Designing a nanobody against a Nitrospirota ferredoxin-type protein

The target is a 4Fe-4S ferredoxin-type domain-containing protein from a Nitrospirota bacterium.

Target sequence: MTRKIMVLPNGACDGCDKCVDACGQALGYGSKDSESYRAAIKIVNSEEGYFPVVCRNCHQAPCVTACMSGCIQPDEDGHVITDYDRCVGCWMCVMSCPFGAIETDPQKHVTVKCNSCLDKSVAPCVAVCEKSVLIQINIDEYTTRLRKNSAIRFINGDREVAQKCDT

Starting nanobody, numbered sequentially along the chain: QVQLVESGGGLVQPGGSLRLSCVDSRSSSSTLKSNWYRQAPGKERELVAALYNDYTPLYADSVKGRFTISRDNAKNTVYLQMRDLKPEDTAVYYCNLLYYDTPHDNPWGQGTQVTVSS

The predicted pose of the binder on its target:
Amino acid sequence: MTRKIMVLPNGACDGCDKCVDACGQALGYGSKDSESYRAAIKIVNSEEGYFPVVCRNCHQAPCVTACMSGCIQPDEDGHVITDYDRCVGCWMCVMSCPFGAIETDPQKHVTVKCNSCLDKSVAPCVAVCEKSVLIQINIDEYTTRLRKNSAIRFINGDREVAQKCDT
Amino acid sequence: QVQLVESGGGLVQPGGSLRLSCVDSRSSSSTLKSNWYRQAPGKERELVAALYNDYTPLYADSVKGRFTISRDNAKNTVYLQMRDLKPEDTAVYYCNLLYYDTPHDNPWGQGTQVTVSS
Repeated sequence: MTRKIMVLPNGACDGCDKCVDACGQALGYGSKDSESYRAAIKIVNSEEGYFPVVCRNCHQAPCVTACMSGCIQPDEDGHVITDYDRCVGCWMCVMSCPFGAIETDPQKHVTVKCNSCLDKSVAPCVAVCEKSVLIQINIDEYTTRLRKNSAIRFINGDREVAQKCDT
Repeated sequence: QVQLVESGGGLVQPGGSLRLSCVDSRSSSSTLKSNWYRQAPGKERELVAALYNDYTPLYADSVKGRFTISRDNAKNTVYLQMRDLKPEDTAVYYCNLLYYDTPHDNPWGQGTQVTVSS
């Protein structure tokens, strides 16, 4: 089972940008104050609040289909990885991502896409997110646990309602 | 109101061991993720270990093989067992929890000081 970077939809993101800073540094972009700074995660600020937009490692990834040079490929573990030696800078993956999670770097003539930080035990964006909006988890394990927790609450809720009615 | 109380810090010689504890006033069955962070003087706070629903832990590369995160559900307590301590492990260690049923409740403890020096 594979761990992926997931966004917990709990509304806790406050727009601190620590994840953006950590991501760009992990990708080798140096100072966040540079105009050339790039990160594979972006904080969207809206009337509804803040949300980190990051690659979702799609099972049927439009970016893989769009990439004709072989830069963007799935791996054995279900991550969508990049080999930038093969990137030709055509931007088709940028245009094909339905979430806007891929950016251009016109100075390096490549895309900027999350590489899942597979060389690290914990992805830097997850490690710096103190609100745990970004988490690194196996989605089957997460949903299994959530299902069990939900069921326990329903069972206990039925017992609590019955107890209140008896009084 | 969630209250987290860390304990177990102290002064220890290099190569020594400590076990940190984080007592949670909430039911352990609702915990999605248990985290230990640390902050050394003049440095940013960093993740040390995470435990997802008591299954597979994650560790920072700097502590992997030396530190073990665990949970005792009967005591509502998260542990960080630290072995082979080094001077660079000197920091304030913080416990942080995430819950399934109230995922916006992301409480932090007050921290416990660990000092590794000869």

Every structure and binding effect described here is computed rather than measured.

1. Problem: How do the nanobody mutations Leu32Ile (CDR1), Tyr55Lys (CDR2) and His104Leu (CDR3) affect the starting design? Solution: The modelled interface improves, and this becomes the working design. His104 only grazes target Asn10, whereas hydrophobic Leu104 packs against the target's Leu8, Pro9 and Asn10 loop, a plausible source of the gain. Residue 32 moves from target Tyr142 to Ile135, and residue 55 loses a faint contact with target Glu141. The pose shifts: binder Lys33 and Tyr37 gain hydrogen bonds, while binder Arg45 loses its salt bridge to target Glu130.

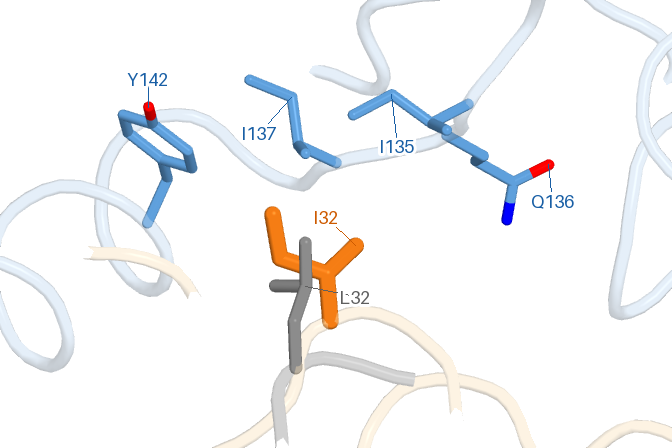
Leu32Ile near target Ile135 and Tyr142, with the old side chain gray, the new one orange and target residues blue. The close-ups each come from a single predicted structure, whose polar contacts are dashed; the text counts only contacts that most of the models share.

2. Problem: What follows from Ser30Gln in CDR1 with Leu98His and Thr102Asp in CDR3? Solution: Computed binding goes down sharply, with no reliable pose. In the working design, Ser30 touches target Arg145 and Asn149, Thr102 brushes target Arg153, and Leu98 packs on target Leu8 and Ile135. Polar histidine may suit that greasy pair poorly.

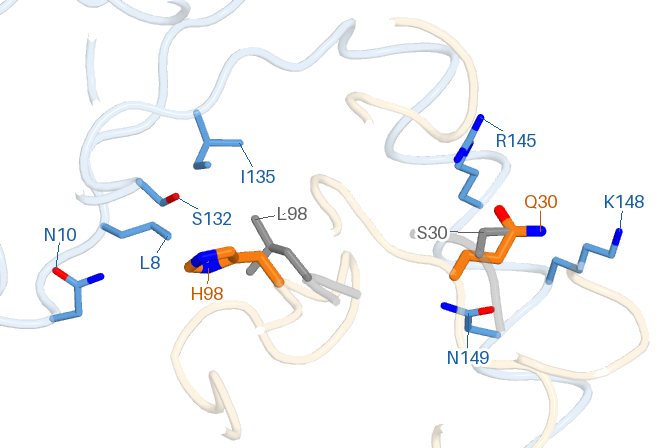
Leu98His and Ser30Gln near target Leu8, Ile135, Arg145 and Asn149.

3. Problem: What happens with Tyr52Trp and Thr56Met in CDR2? Solution: The design comes out far behind in the prediction, and its placement is uncertain. Tyr52 lies against target Val122, Val126 and Gln136, and Thr56 shares Val122. Two larger side chains may crowd this patch.

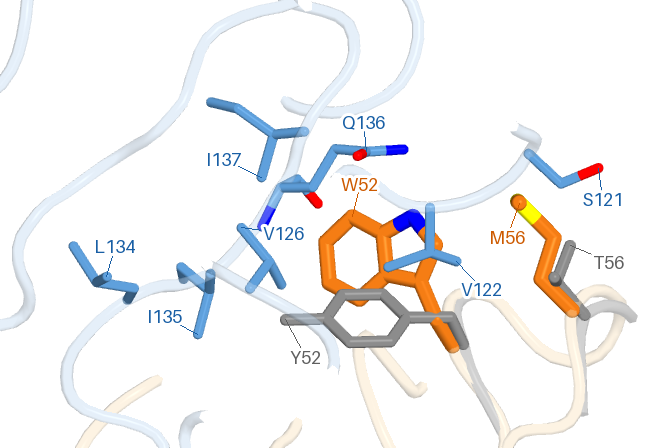
Tyr52Trp and Thr56Met near target Val122, Val126 and Gln136.

4. Problem: How does CDR2 respond to Tyr52His, Asp54Ser and Thr56Ile? Solution: Computed binding is essentially unchanged, so the working design stays. His52 retains only target Val122, and Ser54 gives up the salt bridge to target Arg145. Ile56 touches target Ser121 as well as Val122, perhaps offsetting those losses.

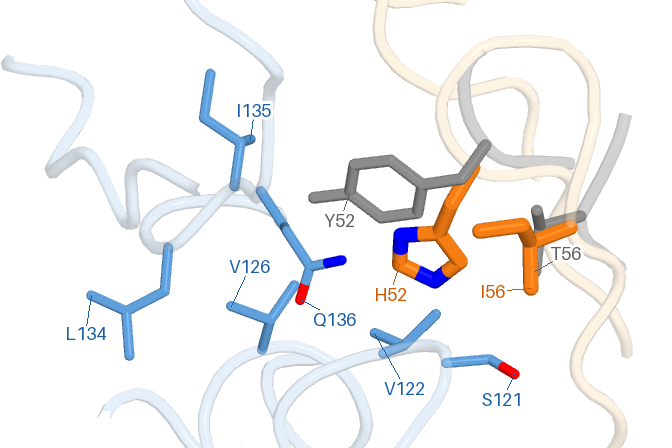
Tyr52His and Thr56Ile near target Ser121, Val122 and Val126.

5. Problem: What do Leu98Phe, Tyr100Phe and Asp101Thr do in CDR3? Solution: The trio is predicted to weaken binding greatly, leaving no dependable pose. Threonine cannot reproduce Asp101's salt bridge to target Arg153. Leu98 also becomes bulkier, and Tyr100, which rests on target Tyr142 and Arg145, loses its hydroxyl. Any of these could contribute.

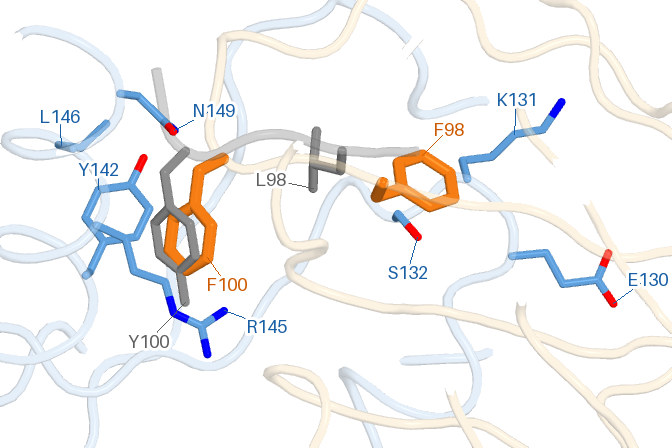
Tyr100Phe and Leu98Phe near target Ser132, Tyr142 and Arg145.

6. Problem: What if Leu98Phe is paired with Leu58Phe in CDR2? Solution: The modelled interface deteriorates badly, and no clear pose emerges. Leu58 normally packs on target Val122 and Ala127, and Leu98 on target Leu8 and Ile135. Both sites stay hydrophobic, so the rings' size or shape may be the difficulty.

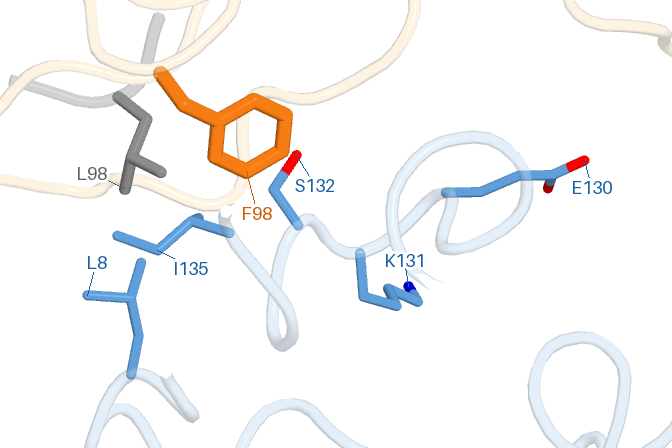
Leu98Phe near target Leu8, Ser132 and Ile135.

7. Problem: How do Asp101Ser and Leu104Phe in CDR3 compare with the working design? Solution: They come out behind in the prediction. Ser101 still touches target Asn149 but loses the hydrogen bond to it and the salt bridge to Arg153. Phe104 keeps target Leu8 and Pro9 but not Asn10. Either loss could explain the decline.

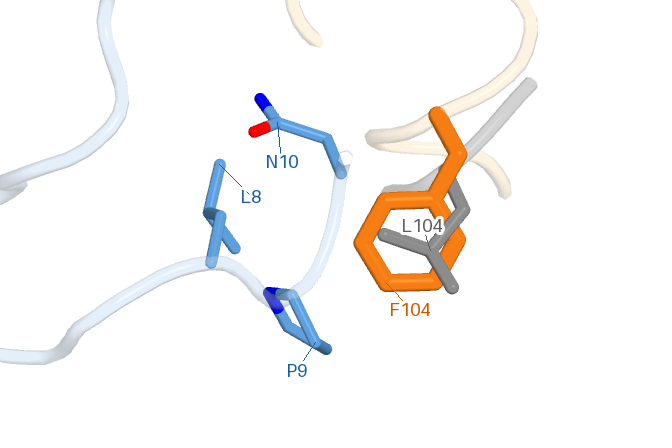
Leu104Phe near target Leu8, Pro9 and Asn10.

8. Problem: What is the effect of Thr31Gln in CDR1 with Tyr52Ser in CDR2? Solution: Computed binding goes down steeply, and the pose is unresolved. Thr31 only skims target Arg145. The likelier cause is serine's inability to cover the target valines beneath Tyr52, though the mutations are not tested separately.

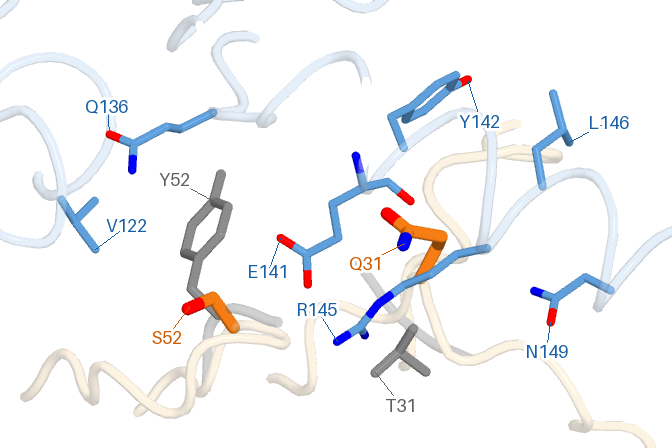
Tyr52Ser and Thr31Gln near target Val122, Gln136 and Arg145.

9. Problem: How does a design with Asp54Asn, Thr56Arg and Leu104Phe fare? Solution: It falls far behind in the prediction, without a settled pose. Asn54 lacks the charge that pairs with target Arg145, but design 4 tolerates that loss. A long, charged arginine beside target Val122 may matter more, along with the changed fit of residue 104 against the target loop.

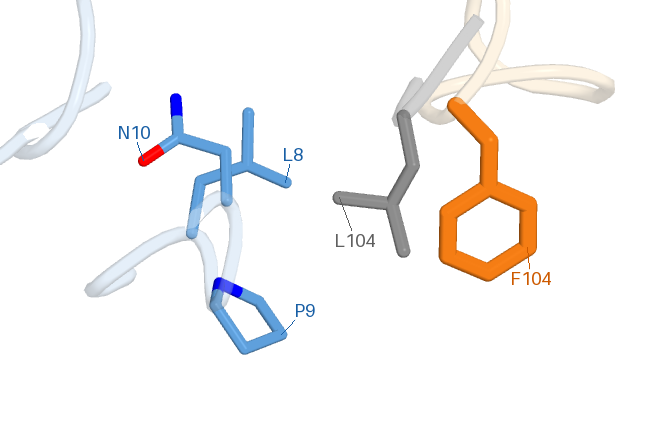
Leu104Phe beside target Leu8, Pro9 and Asn10.

10. Problem: What comes of Ser28Asp in CDR1 and Asn53Lys in CDR2? Solution: The modelled interface deteriorates severely, with no trustworthy placement. Ser28 only grazes target Asn149 and Ile152, and Asn53 target Gln136 and Arg145, so lost contacts explain little. Lysine might be repelled by Arg145.

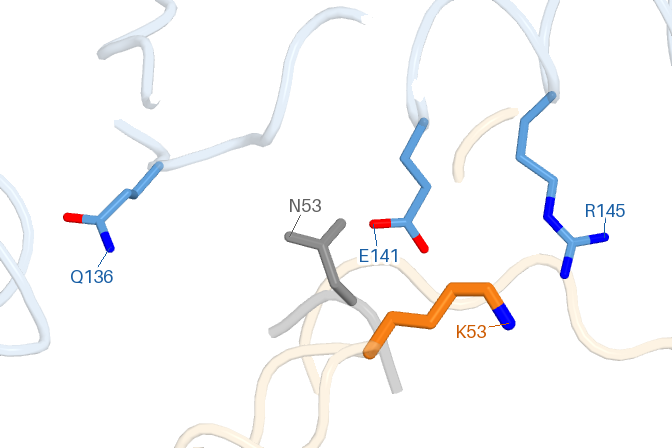
Asn53Lys near target Gln136, Glu141 and Arg145.

11. Problem: How do Asn53Gln in CDR2 and Asp101Gly in CDR3 perform? Solution: They are predicted to weaken binding substantially, and the pose becomes uncertain. Glycine removes the side chain that engages target Asn149 and Arg153, and may loosen the loop. Position 53 could also have little room for anything longer than asparagine.

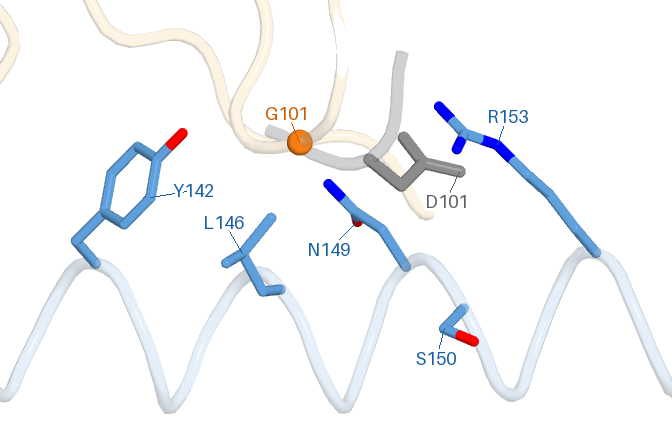
Asp101Gly near target Asn149 and Arg153.

12. Problem: What do Thr102Tyr and Leu104His bring to CDR3? Solution: Computed binding goes down. Tyr102, like threonine, scarcely reaches target Arg153. His104 makes no lasting contact where leucine covers target Leu8, Pro9 and Asn10, and the pose shifts. This suggests that the target loop prefers a nonpolar partner.

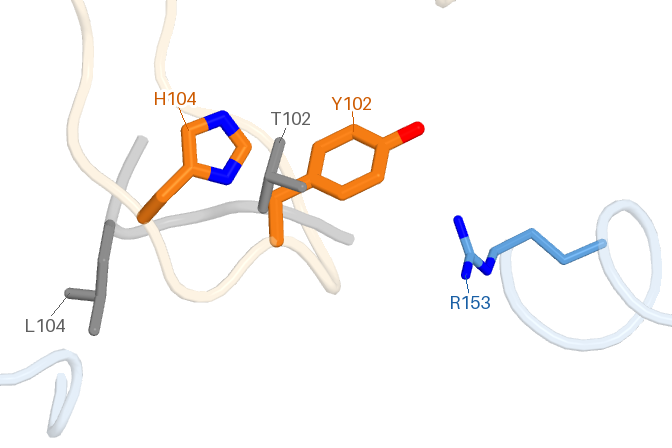
Leu104His and Thr102Tyr, shown with target Arg153.

13. Problem: What results from Lys33Phe in CDR1 with Tyr52Leu and Thr56Phe in CDR2? Solution: The modelled interface deteriorates greatly, and no convincing pose remains. Phenylalanine cannot make Lys33's hydrogen bonds to target Ser132 and the Cys129 backbone. Moving the ring from position 52 to 56 may also spoil the packing around target Val122.

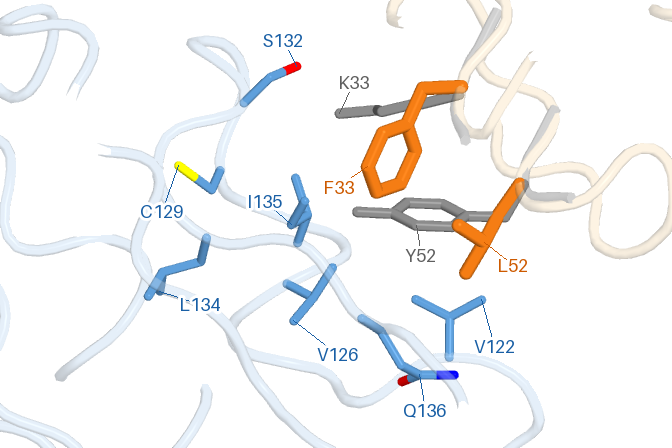
Lys33Phe and Tyr52Leu near target Val122, Cys129 and Ser132.

14. Problem: What do Ser30Tyr in CDR1 and Thr56Val in CDR2 change? Solution: The pair is predicted to strengthen binding and is carried into the working design. Tyr30 keeps the backbone hydrogen bond to target Asn149 and the packing on Arg145, and adds Lys148, whose long side chain can support a ring. Val56, shaped like threonine but nonpolar, touches target Ser121 alongside Val122. Either gain could be responsible.

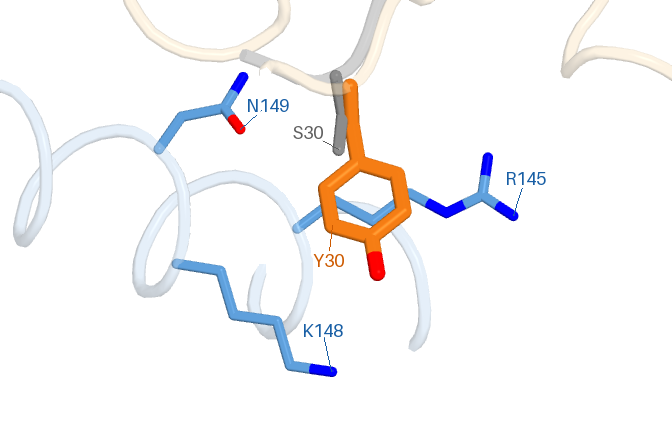
Ser30Tyr near target Arg145, Lys148 and Asn149.

15. Problem: What happens when Ile32Leu and Lys55Tyr restore two starting residues? Solution: This version comes out ahead in the prediction and becomes the working design. Leu32 trades target Ile135 for Met6 and Tyr142. Unlike Lys55, which has no stable partner, Tyr55 packs against and hydrogen-bonds to target Glu141. Binder Asn53 gains hydrogen bonds with target Gln136 and Arg145, and binder Asp54 pairs with Arg145, although Val56 leaves target Val122. In hindsight, His104Leu probably drives the gain in design 1.

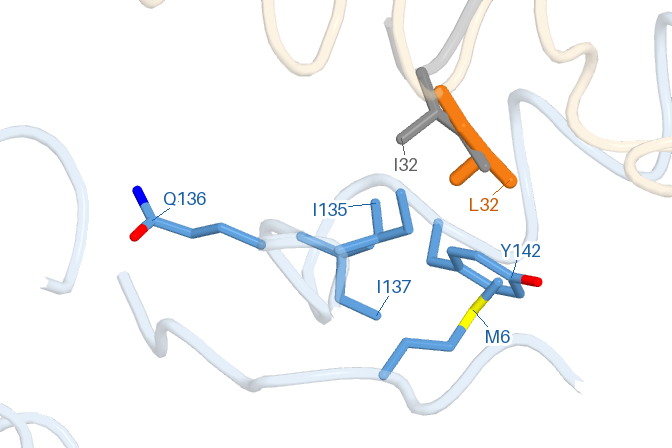
Ile32Leu near target Met6, Ile135 and Tyr142.

16. Problem: How do Tyr100Glu and Leu104His in CDR3 affect this working design? Solution: Computed binding goes down markedly, and the nanobody takes a different pose. Glu100 hydrogen-bonds to target Asn149 but abandons the ring's packing on Tyr142, Arg145 and Leu146. His104 bonds to the target's Asn10 backbone and touches Gly11 and Ala12, leaving Leu8 and Pro9. The new polar contacts apparently cannot replace the lost packing.

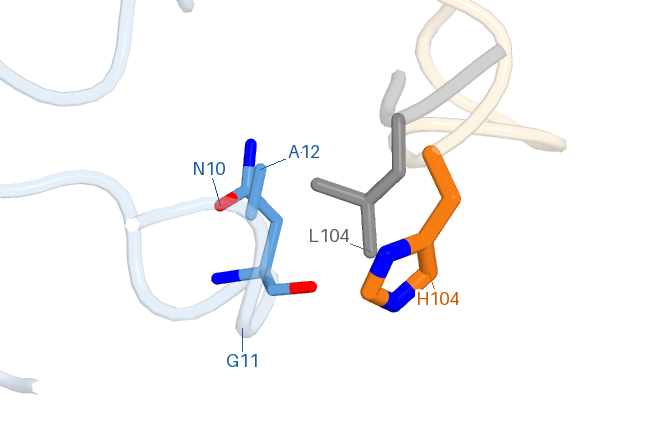
Leu104His near target Asn10, Gly11 and Ala12.

Design 15 is the best overall, with a confidently modelled interface and predicted binding far ahead of the start. Its net mutations are Ser30Tyr, Thr56Val and His104Leu.

Final nanobody: QVQLVESGGGLVQPGGSLRLSCVDSRSSSYTLKSNWYRQAPGKERELVAALYNDYVPLYADSVKGRFTISRDNAKNTVYLQMRDLKPEDTAVYYCNLLYYDTPLDNPWGQGTQVTVSS

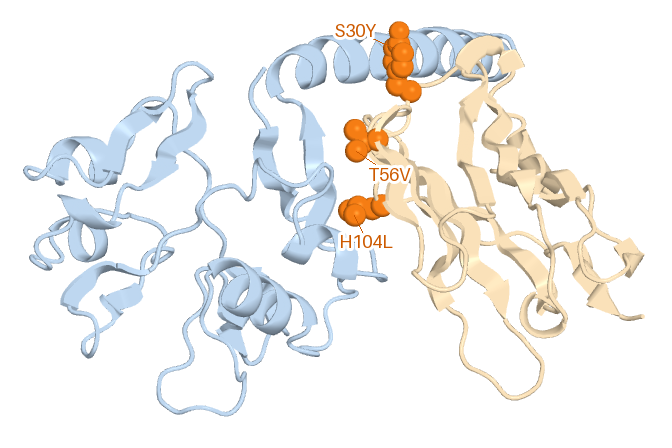
The final complex, with the target pale blue, the binder pale orange and side chains that differ from the start as orange spheres.

Along the target helix from Glu141 to Arg153, the predictions favor tyrosines at binder positions 30, 55 and 100, leucine at 32, and an aspartate at 101 to engage target Asn149 and Arg153. On the target loop from Leu8 to Asn10, they favor leucine at binder position 104. Around target Ser121 and Val122, they favor tyrosine at binder position 52, with histidine tolerated, and a compact, beta-branched residue at 56. Binder Lys33 and Asn53 supply hydrogen bonds to target Ser132 and Gln136.

The predictions disfavor long or aromatic side chains at binder position 56, rings at 58 or 98, longer residues at 53, loss of the charge at 101, and polar replacements at 100 or 104. Because every mutation is tested alongside others, each of these preferences remains an inference.